Designing a minibinder against an anti-sigma factor antagonist

The target is an anti-sigma factor antagonist from Bacteroidia.

Target sequence: MVETRLNDGFVIAGIKGSDRLTAAVADDVKSDLTSIVSESNGKVILDLSNIKFIDSTGIGVLISALKTARQSDTSFALCKIQKDVMSLLSLMKLDKIFEICSDDSKL

Starting binder sequence: MKNKELKKELEELMYKRLEKRFKKDPELFGFEGFSPEEAEEFAEDVFEALLDLFSDDEDDLEKLVKIFKSN

Predicted structure:
């Protein structure tokens, strides 16, 4: 469900097969993402460019990944967040809790 | 003791923020016309996830409360 690539010593993760991060895919995405974060030695960036919608379960997946990253001393950041998803994150103050890359044109 | 007070304060701040925003613009979430009950359930789910993240550490809870108080 989550594909990865290495870029300049950090991992870029992307969600495939769904444009919605919701309960329907949450278990698979959570499993893949927490494994990626726990196995990384540096920085993991989640590319959300394909995600048009997120529900509370999807937000829980992101928070679980952040928790894993904190336990593993891994940096975990979000990038390419679409406007509607960013508005929801900002309303919940999650934009101040997650590290958000304003850009990464190398992605 | 302080953790219980911080959790209660955080819950109140988060709920008040969401309630105010839902009243003003319920379509903002991309959820077609959330009822107040649906908005509350969404906020509670997110709140529980945030509490799990911070593991009842007073320093982390204080930081979270400050974030929600900033607006």
């Amino acid at each position: 469900m989550v594909e990865t690539r290495l870029n300049d010593g950090f991992v870029i993760a992307g969600i495939k097969g769904s444009d919605r991060l919701t309960a329907a895919v949450a278990d698979d995405v959570k499993s893949d993402l927490t494994s990626i974060v726990s196995e990384s030695n540096g920085k993991v960036i989640l590319d959300l460019s394909n995600i048009k919608f997120i529900d509370s379960t999807g937000i829980g997946v992101l928070i679980s990944a952040l928790k894993t990253a904190r336990q593993s001393d891994t940096s975990f950041a979000l990038c390419k967040i679409q406007k509607d998803v960013m508005s929801l994150l900002s309303l919940m103050k999650l934009d101040k809790i997650f590290e958000i890359c304003s850009d990464d044109s190398k992605l | 003791m302080k953790n219980k007070e911080l959790k209660k304060e955080l819950e109140e701040l988060m709920y008040k923020r969401l309630e105010k925003r839902f009243k003003k613009d319920p379509e903002l979430f991309g959820f077609e016309g959330f009822s107040p009950e649906e908005a509350e359930e969404f906020a509670e789910d997110v709140f529980e996830a945030l509490l799990d993240l911070f593991s009842d550490d007073e320093d982390d809870l204080e930081k979270l409360v400050k974030i929600f108080k900033s607006n």

All structures and binding effects here are computed rather than measured, and may be mistaken.

The starting binder is the first working design, and each variant is made from and compared with the working design of the moment. Phe42Thr/Leu50Pro/Ile67Val alters the binder's Phe42, which lies against target Asp55, Ser56, Ile59, Leu88 and Met92; Leu50, against target Ile63, Leu94 and Ile97; and Ile67, against target Lys93 and Lys96. Does it raise binding?

Prediction: No, it lowers it greatly. No reliable complex emerges. Proline probably disrupts the binder's second helix and threonine covers less surface than phenylalanine, but their effects cannot be separated.

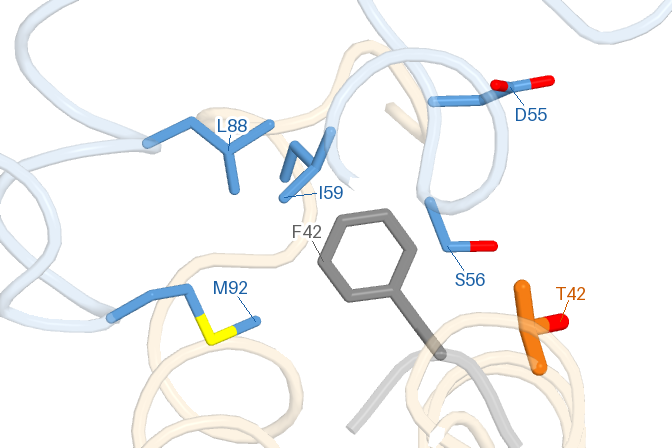
Phe42Thr overlaid on the earlier pose near target Ile59, Leu88 and Met92, with the old side chain gray, the new one orange and target residues blue. Here and below, any dashes link polar atoms that lie close in one sampled model; the text counts only contacts that most of the models share.

Arg17Asp/Ile67Tyr replaces a first-helix arginine that touches target Leu91 and sits near the like charge of Lys93, along with the third helix's Ile67. Does it strengthen or weaken the complex?

Prediction: It does neither. Asp17 forms a salt bridge with target Lys93 but leaves Leu91, while Tyr67 keeps the lysine contacts. Gains and losses may cancel.

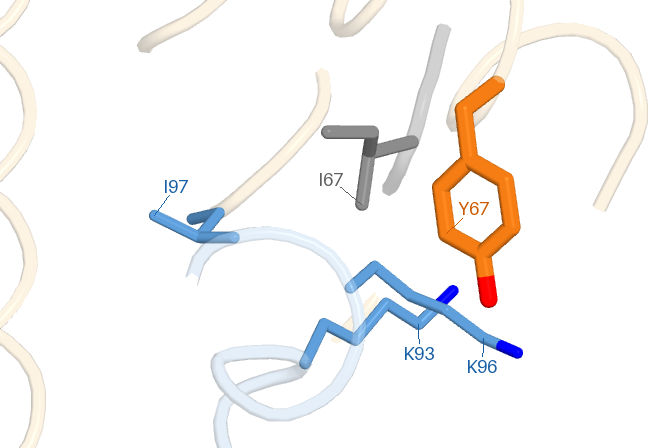
Ile67Tyr beside target Lys93, Lys96 and Ile97.

Arg17Asp/Leu50Phe/Asn71Gln combines that charge reversal with changes to Leu50, in the target's hydrophobic patch, and Asn71, which only grazes target Lys93 and Lys96. Is this a gain-of-binding variant?

Prediction: No, it loses binding, and its placement on the target is uncertain. Since Asp17 was tolerated before, the likelier cause is a ring too bulky for position 50.

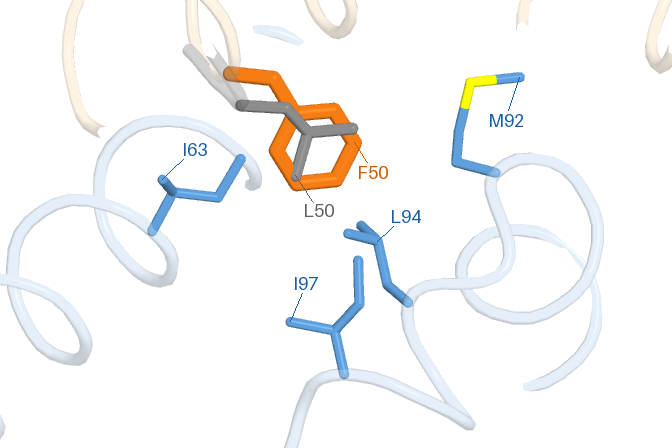
Leu50Phe among target Ile63, Met92, Leu94 and Ile97.

Phe42Tyr adds a hydroxyl to the ring spanning target Asp55, Ser56, Ile59, Leu88 and Met92. Briefly, what happens to binding?

Prediction: It improves, and this becomes the working design. Tyrosine touches the same residues, so the contacts do not explain the gain. Its hydroxyl may suit the polar rim at target Asp55 and Ser56.

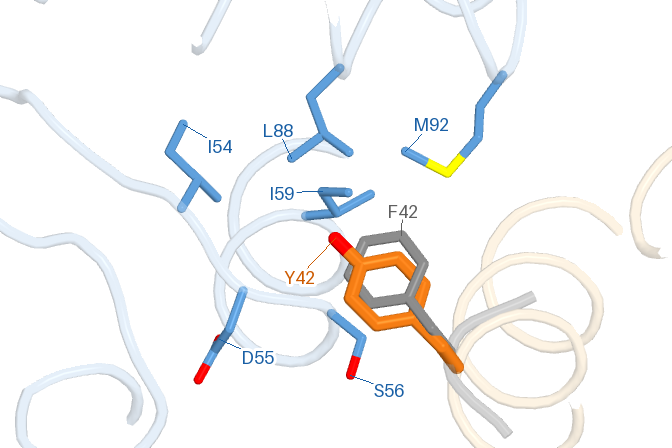
Phe42Tyr near target Asp55, Ser56, Ile59, Leu88 and Met92.

Tyr42Arg/Leu53Phe/Phe68Tyr changes that tyrosine, along with Leu53, which rests on target Ile63, Leu66, Lys67 and Arg70, and Phe68, which meets target Met92 and Lys93. Say whether it raises binding.

Prediction: It doesn't; binding falls sharply, with no dependable arrangement of the chains. Arginine would bring charge into a largely hydrophobic site, though either new ring could also interfere.

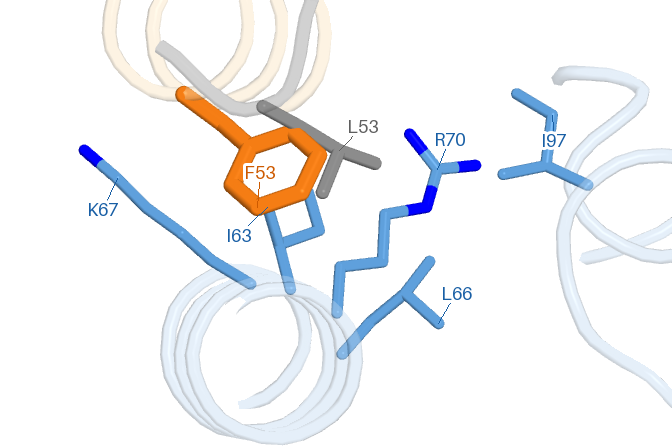
Leu53Phe near target Ile63, Leu66, Lys67 and Arg70.

Leu28Phe/Leu51Ala/Phe68Leu alters a loop leucine touching target Asp84 and Leu88, a leucine without lasting target contact, and Phe68. Is the complex stronger or weaker?

Prediction: Weaker. Phe28 reaches target Ser87, Leu88 and Leu91, and Leu68 keeps its predecessor's partners, but the binder's Phe29 leaves target Leu91 and its Leu53 leaves target Arg70. Alanine at 51 might weaken the binder's own packing, though no mutation is isolated.

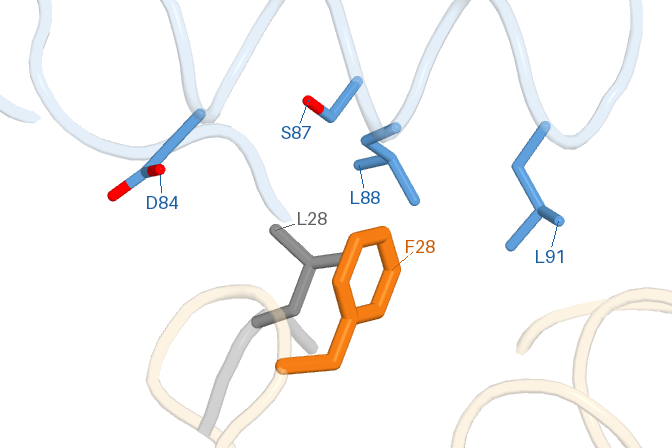
Leu28Phe near target Asp84, Ser87, Leu88 and Leu91.

Ile67Leu reshapes the side chain lying along target Lys93 and Lys96. Should it count as a gain of binding?

Prediction: No, binding is neutral. Leu67 adds contact with target Ile97 and a backbone hydrogen bond to Lys93, so extra contacts alone are no guarantee of improvement.

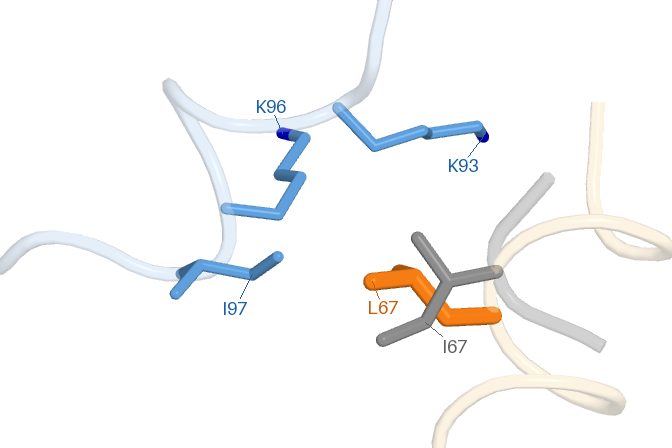
Ile67Leu beside target Lys93, Lys96 and Ile97.

Tyr42Arg/Phe54Gln replaces the ring over target Ile59, Leu88 and Met92 and another that touches target Ile97. What is the effect on binding?

Prediction: It is severely impaired, and the model cannot place the binder with confidence. Both mutations trade aromatic surface for polar groups. Arg42 is common to two large losses, making it a strong suspect.

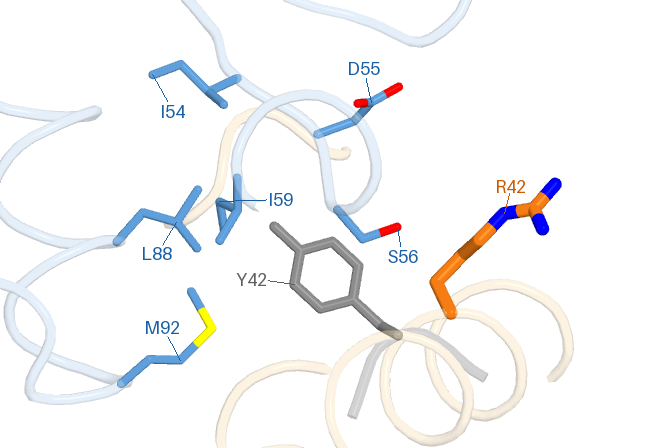
Tyr42Arg overlaid on the earlier pose near target Asp55, Ile59, Leu88 and Met92.

Tyr42Phe/Phe68Leu/Ser70Asn removes the hydroxyl at 42, shrinks the residue against target Met92 and Lys93, and replaces a serine with a backbone hydrogen bond to target Lys93. Does binding rise?

Prediction: No, it drops. Phe42 keeps the same neighbors, Leu68 loses target Met92, and Asn70 makes no stable contact. The result agrees with the earlier preference for tyrosine, although all three mutations may contribute.

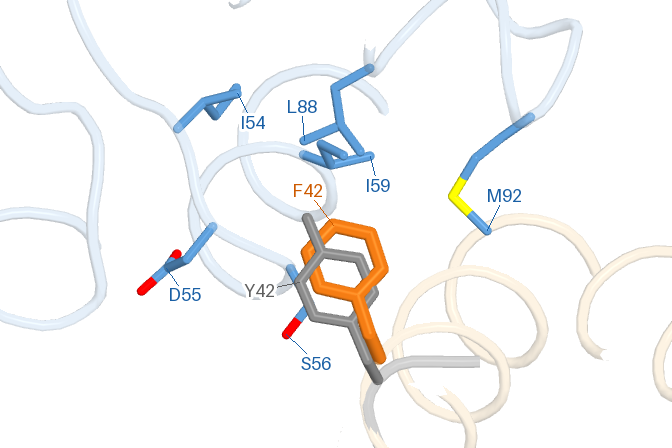
Tyr42Phe near target Asp55, Ser56, Ile59, Leu88 and Met92.

Leu50Lys changes only the leucine against target Ile63 and Leu94. Does it strengthen or weaken the complex?

Prediction: It weakens it greatly, leaving no credible bound structure. Burying a charge here is probably costly. Together with the proline and phenylalanine variants, this suggests a site that wants a medium-sized, helix-friendly hydrophobic residue.

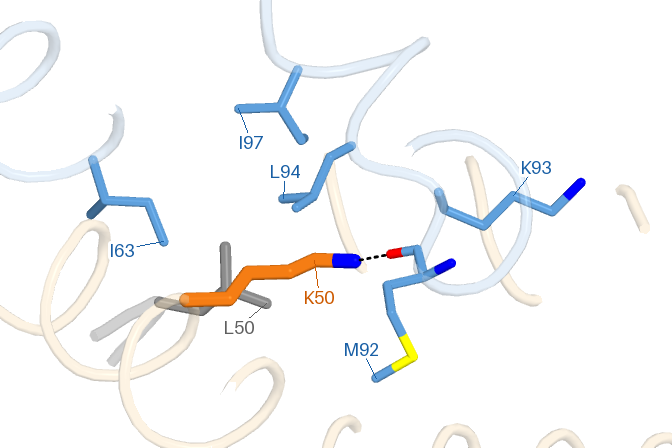
Leu50Lys among target Ile63, Met92, Leu94 and Ile97.

Glu38Asp shortens an acidic side chain in the second helix that has no consistent contact with the target. Is it a gain-of-binding variant?

Prediction: Yes, it gains binding and is carried forward. Asp38 also stays clear of the target, and the binder's Leu18 loses touch with target Leu91. The contacts offer no explanation.

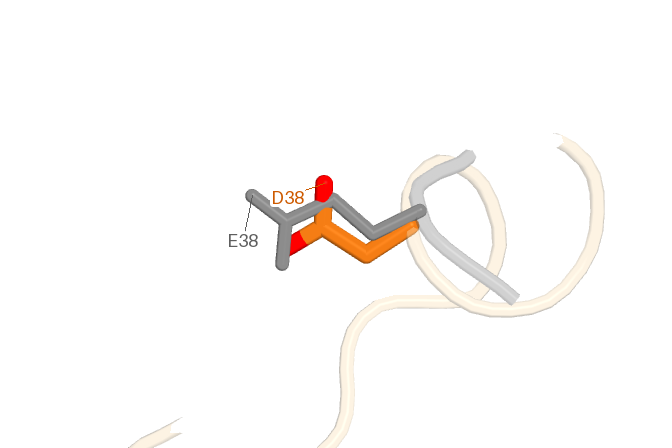
Glu38Asp, with no target residue near enough to draw.

Arg17Tyr replaces an arginine that now hydrogen-bonds to the backbone of target Leu91 and lies against Leu91 and Lys93. In brief, how does binding respond?

Prediction: It is impaired. Tyr17 keeps the hydrogen bond and the Lys93 contact, but the binder shifts: its Arg21 leaves target Leu91 and its Leu28 leaves target Asp84 and Leu88. New contacts form near target Phe53 and Ile54, apparently without compensating. A rigid ring may fit here less easily than arginine or aspartate.

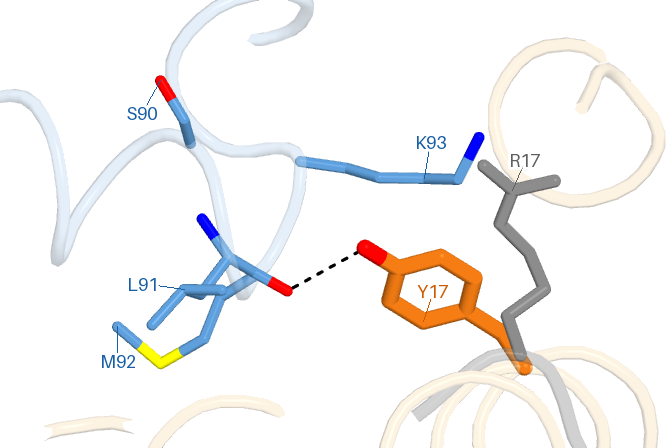
Arg17Tyr near target Leu91 and Lys93, with the old binder overlaid on the new pose.

Arg21Lys/Gly33Asp changes a first-helix arginine resting on target Leu91 and a loop glycine with no regular target partner. Say whether it raises binding.

Prediction: It doesn't; binding is flat. Lys21 still meets target Leu91, presumably through a similar hydrocarbon stem, and Asp33 stays off the interface.

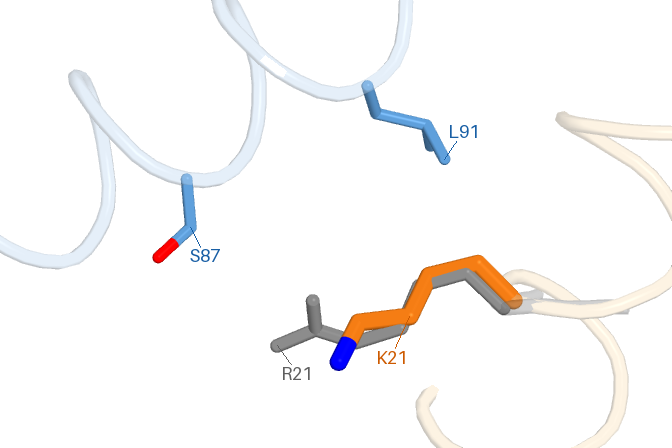
Arg21Lys near target Ser87 and Leu91.

Leu53Glu/Phe54Tyr alters the leucine across target Ile63, Leu66, Lys67 and Arg70, and a ring that now only brushes target Arg70 and Ile97. Is the complex strengthened or weakened?

Prediction: Weakened. Tyr54 hydrogen-bonds to target Arg70 and settles against Ile97, but Glu53 retains only target Lys67. The lost hydrophobic packing probably outweighs the new bond, even with positive charges near the glutamate.

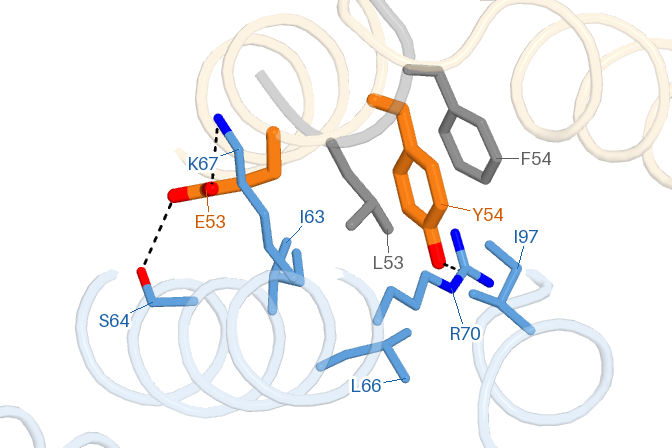
Leu53Glu/Phe54Tyr near target Ile63, Leu66, Lys67, Arg70 and Ile97.

Met14Leu/Leu18Ile changes two first-helix residues. Met14 has no persistent target contact, and Leu18 now touches target Met92. Should this be considered a gain of binding?

Prediction: Yes, and the pair joins the working design. Both new side chains meet target Met92, although the binder's Leu50 loses target Leu94. Enclosing the methionine more snugly may explain the gain, but neither mutation is tested alone.

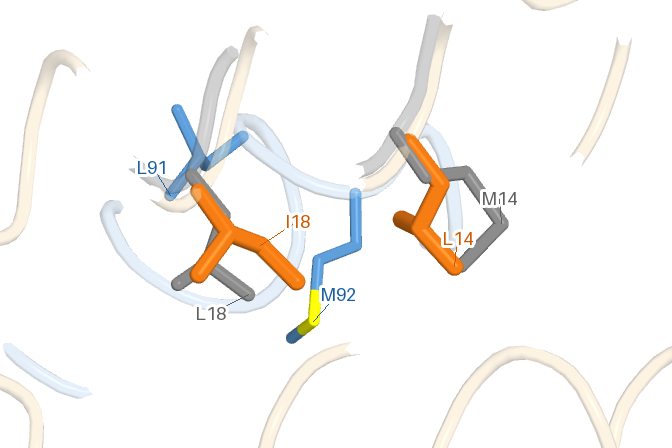
Met14Leu/Leu18Ile near target Leu91 and Met92.

Ala49Ser adds a hydroxyl to a small second-helix residue facing target Ile63. What does it do to binding?

Prediction: It has no appreciable effect. Serine keeps the contact, probably because it is nearly as small.

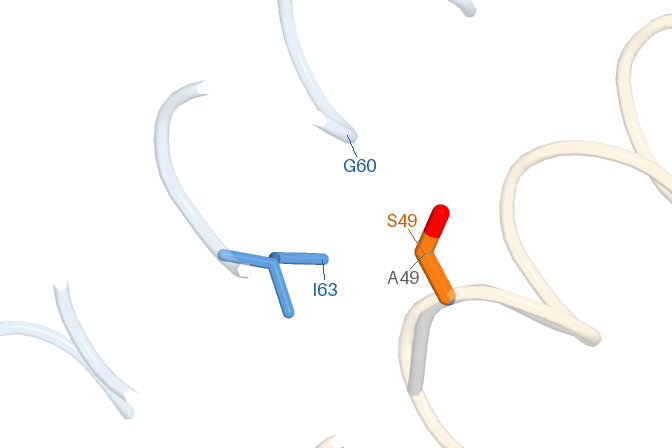
Ala49Ser near target Gly60 and Ile63.

Leu6Ile changes a first-helix residue away from the interface. Does it raise binding?

Prediction: No, binding stays level. Ile6 is likewise out of the target's reach, as expected for a conservative swap there.

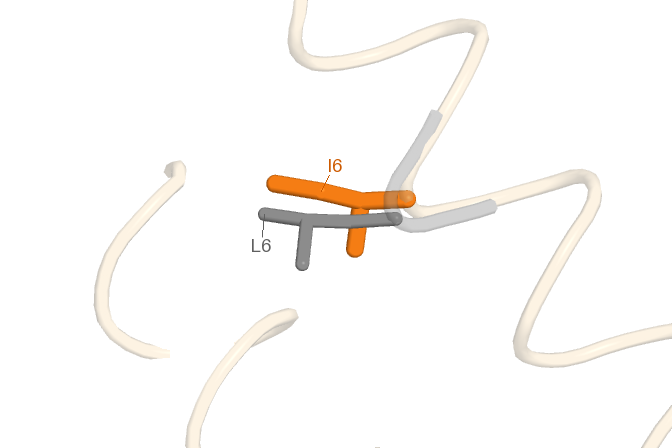
Leu6Ile, with no target residue close enough to show.

Leu28Phe/Leu64Tyr/Phe68Leu alters the loop leucine on target Asp84 and Leu88, a third-helix leucine on target Ile97, and the ring on target Met92 and Lys93. Does it strengthen or weaken the complex?

Prediction: It strengthens it, giving a new working design. Tyr64 hydrogen-bonds to the backbone of target Met92 and lies against Lys93 and Ile97. Phe28 meets target Ser87 and Leu88, Leu68 keeps only Lys93, and the binder's Asp60 regains a salt bridge with target Arg70. Tyr64 is a plausible contributor, since the other two mutations appeared earlier in a weaker variant. That variant also had Leu51Ala and a different background, however, so the credit remains shared.

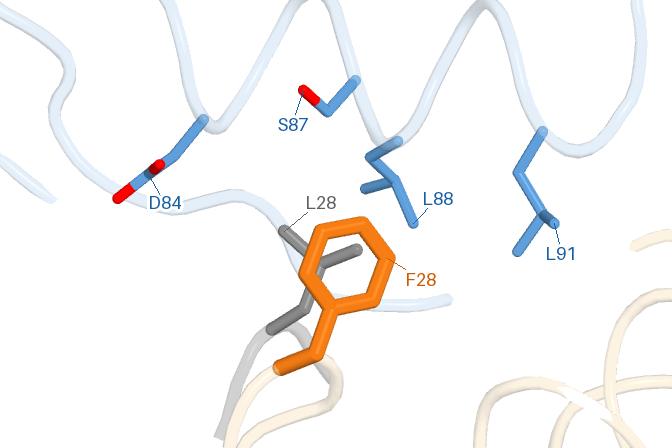
Leu28Phe alongside target Asp84, Ser87, Leu88 and Leu91.

Ile18Tyr/Phe28Gln/Leu53Tyr replaces the binder residues on target Met92, on target Ser87 and Leu88, and on the target stretch from Ile63 to Arg70. Is it a gain-of-binding variant?

Prediction: No, it loses a great deal of binding. Gln28 hydrogen-bonds to target Ser87 and Tyr53 to target Arg70, while Tyr18 stays on Met92. However, the binder's Val46 leaves target Met92 and its Arg17 leaves target Lys93. Crowding and lost hydrophobic cover may be responsible, though the contacts hardly explain so large a drop.

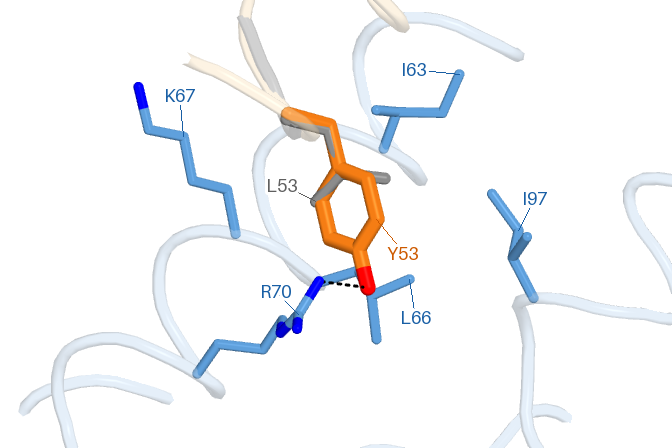
Leu53Tyr near target Ile63, Leu66, Lys67 and Arg70.

The best design overall carries Met14Leu/Leu18Ile/Leu28Phe/Glu38Asp/Phe42Tyr/Leu64Tyr/Phe68Leu. It has a confidently modelled interface and is predicted to bind far better than the start.

Final binder sequence: MKNKELKKELEELLYKRIEKRFKKDPEFFGFEGFSPEDAEEYAEDVFEALLDLFSDDEDDLEKYVKILKSN

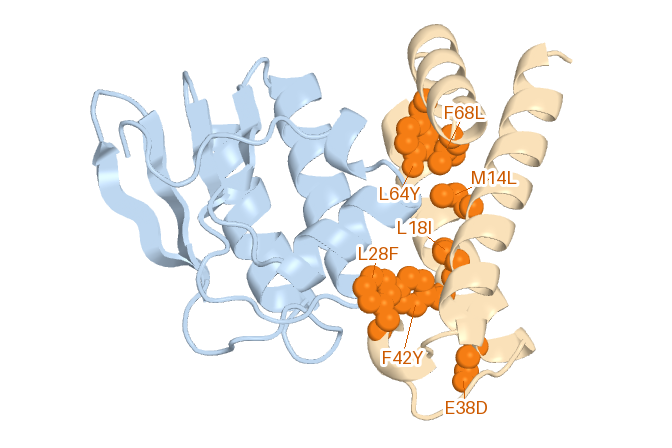
The final complex, with the target pale blue, the binder pale orange and side chains that differ from the start as orange spheres.

The predictions favor a binder whose second helix covers the target's Ile59, Ile63, Leu66, Met92 and Leu94 with well-fitted hydrophobic side chains: valine at 46, a small residue at 49 and leucines at 50 and 53. They prefer tyrosine at binder position 42, beside target Asp55 and Ser56. Around this core, the best model places the binder's Leu14 and Ile18 on target Met92, its Phe28 and Phe29 on target Leu88, and its Phe54 and Tyr64 on target Ile97, with Tyr64 also bonding to the target backbone. At the rim, the binder's Asp45, Asp52 and Asp60 pair with target Ser56, Lys67 and Arg70 respectively, though none was varied.

Binder positions 21, 49 and 67 appear to tolerate conservative changes. The predictions argue against lysine at 50 and tyrosine at 17 and, less directly, against proline or a ring at 50, threonine or arginine at 42, and glutamate or a ring at 53. They generally favor keeping hydrophobic packing over trading it for an extra hydrogen bond.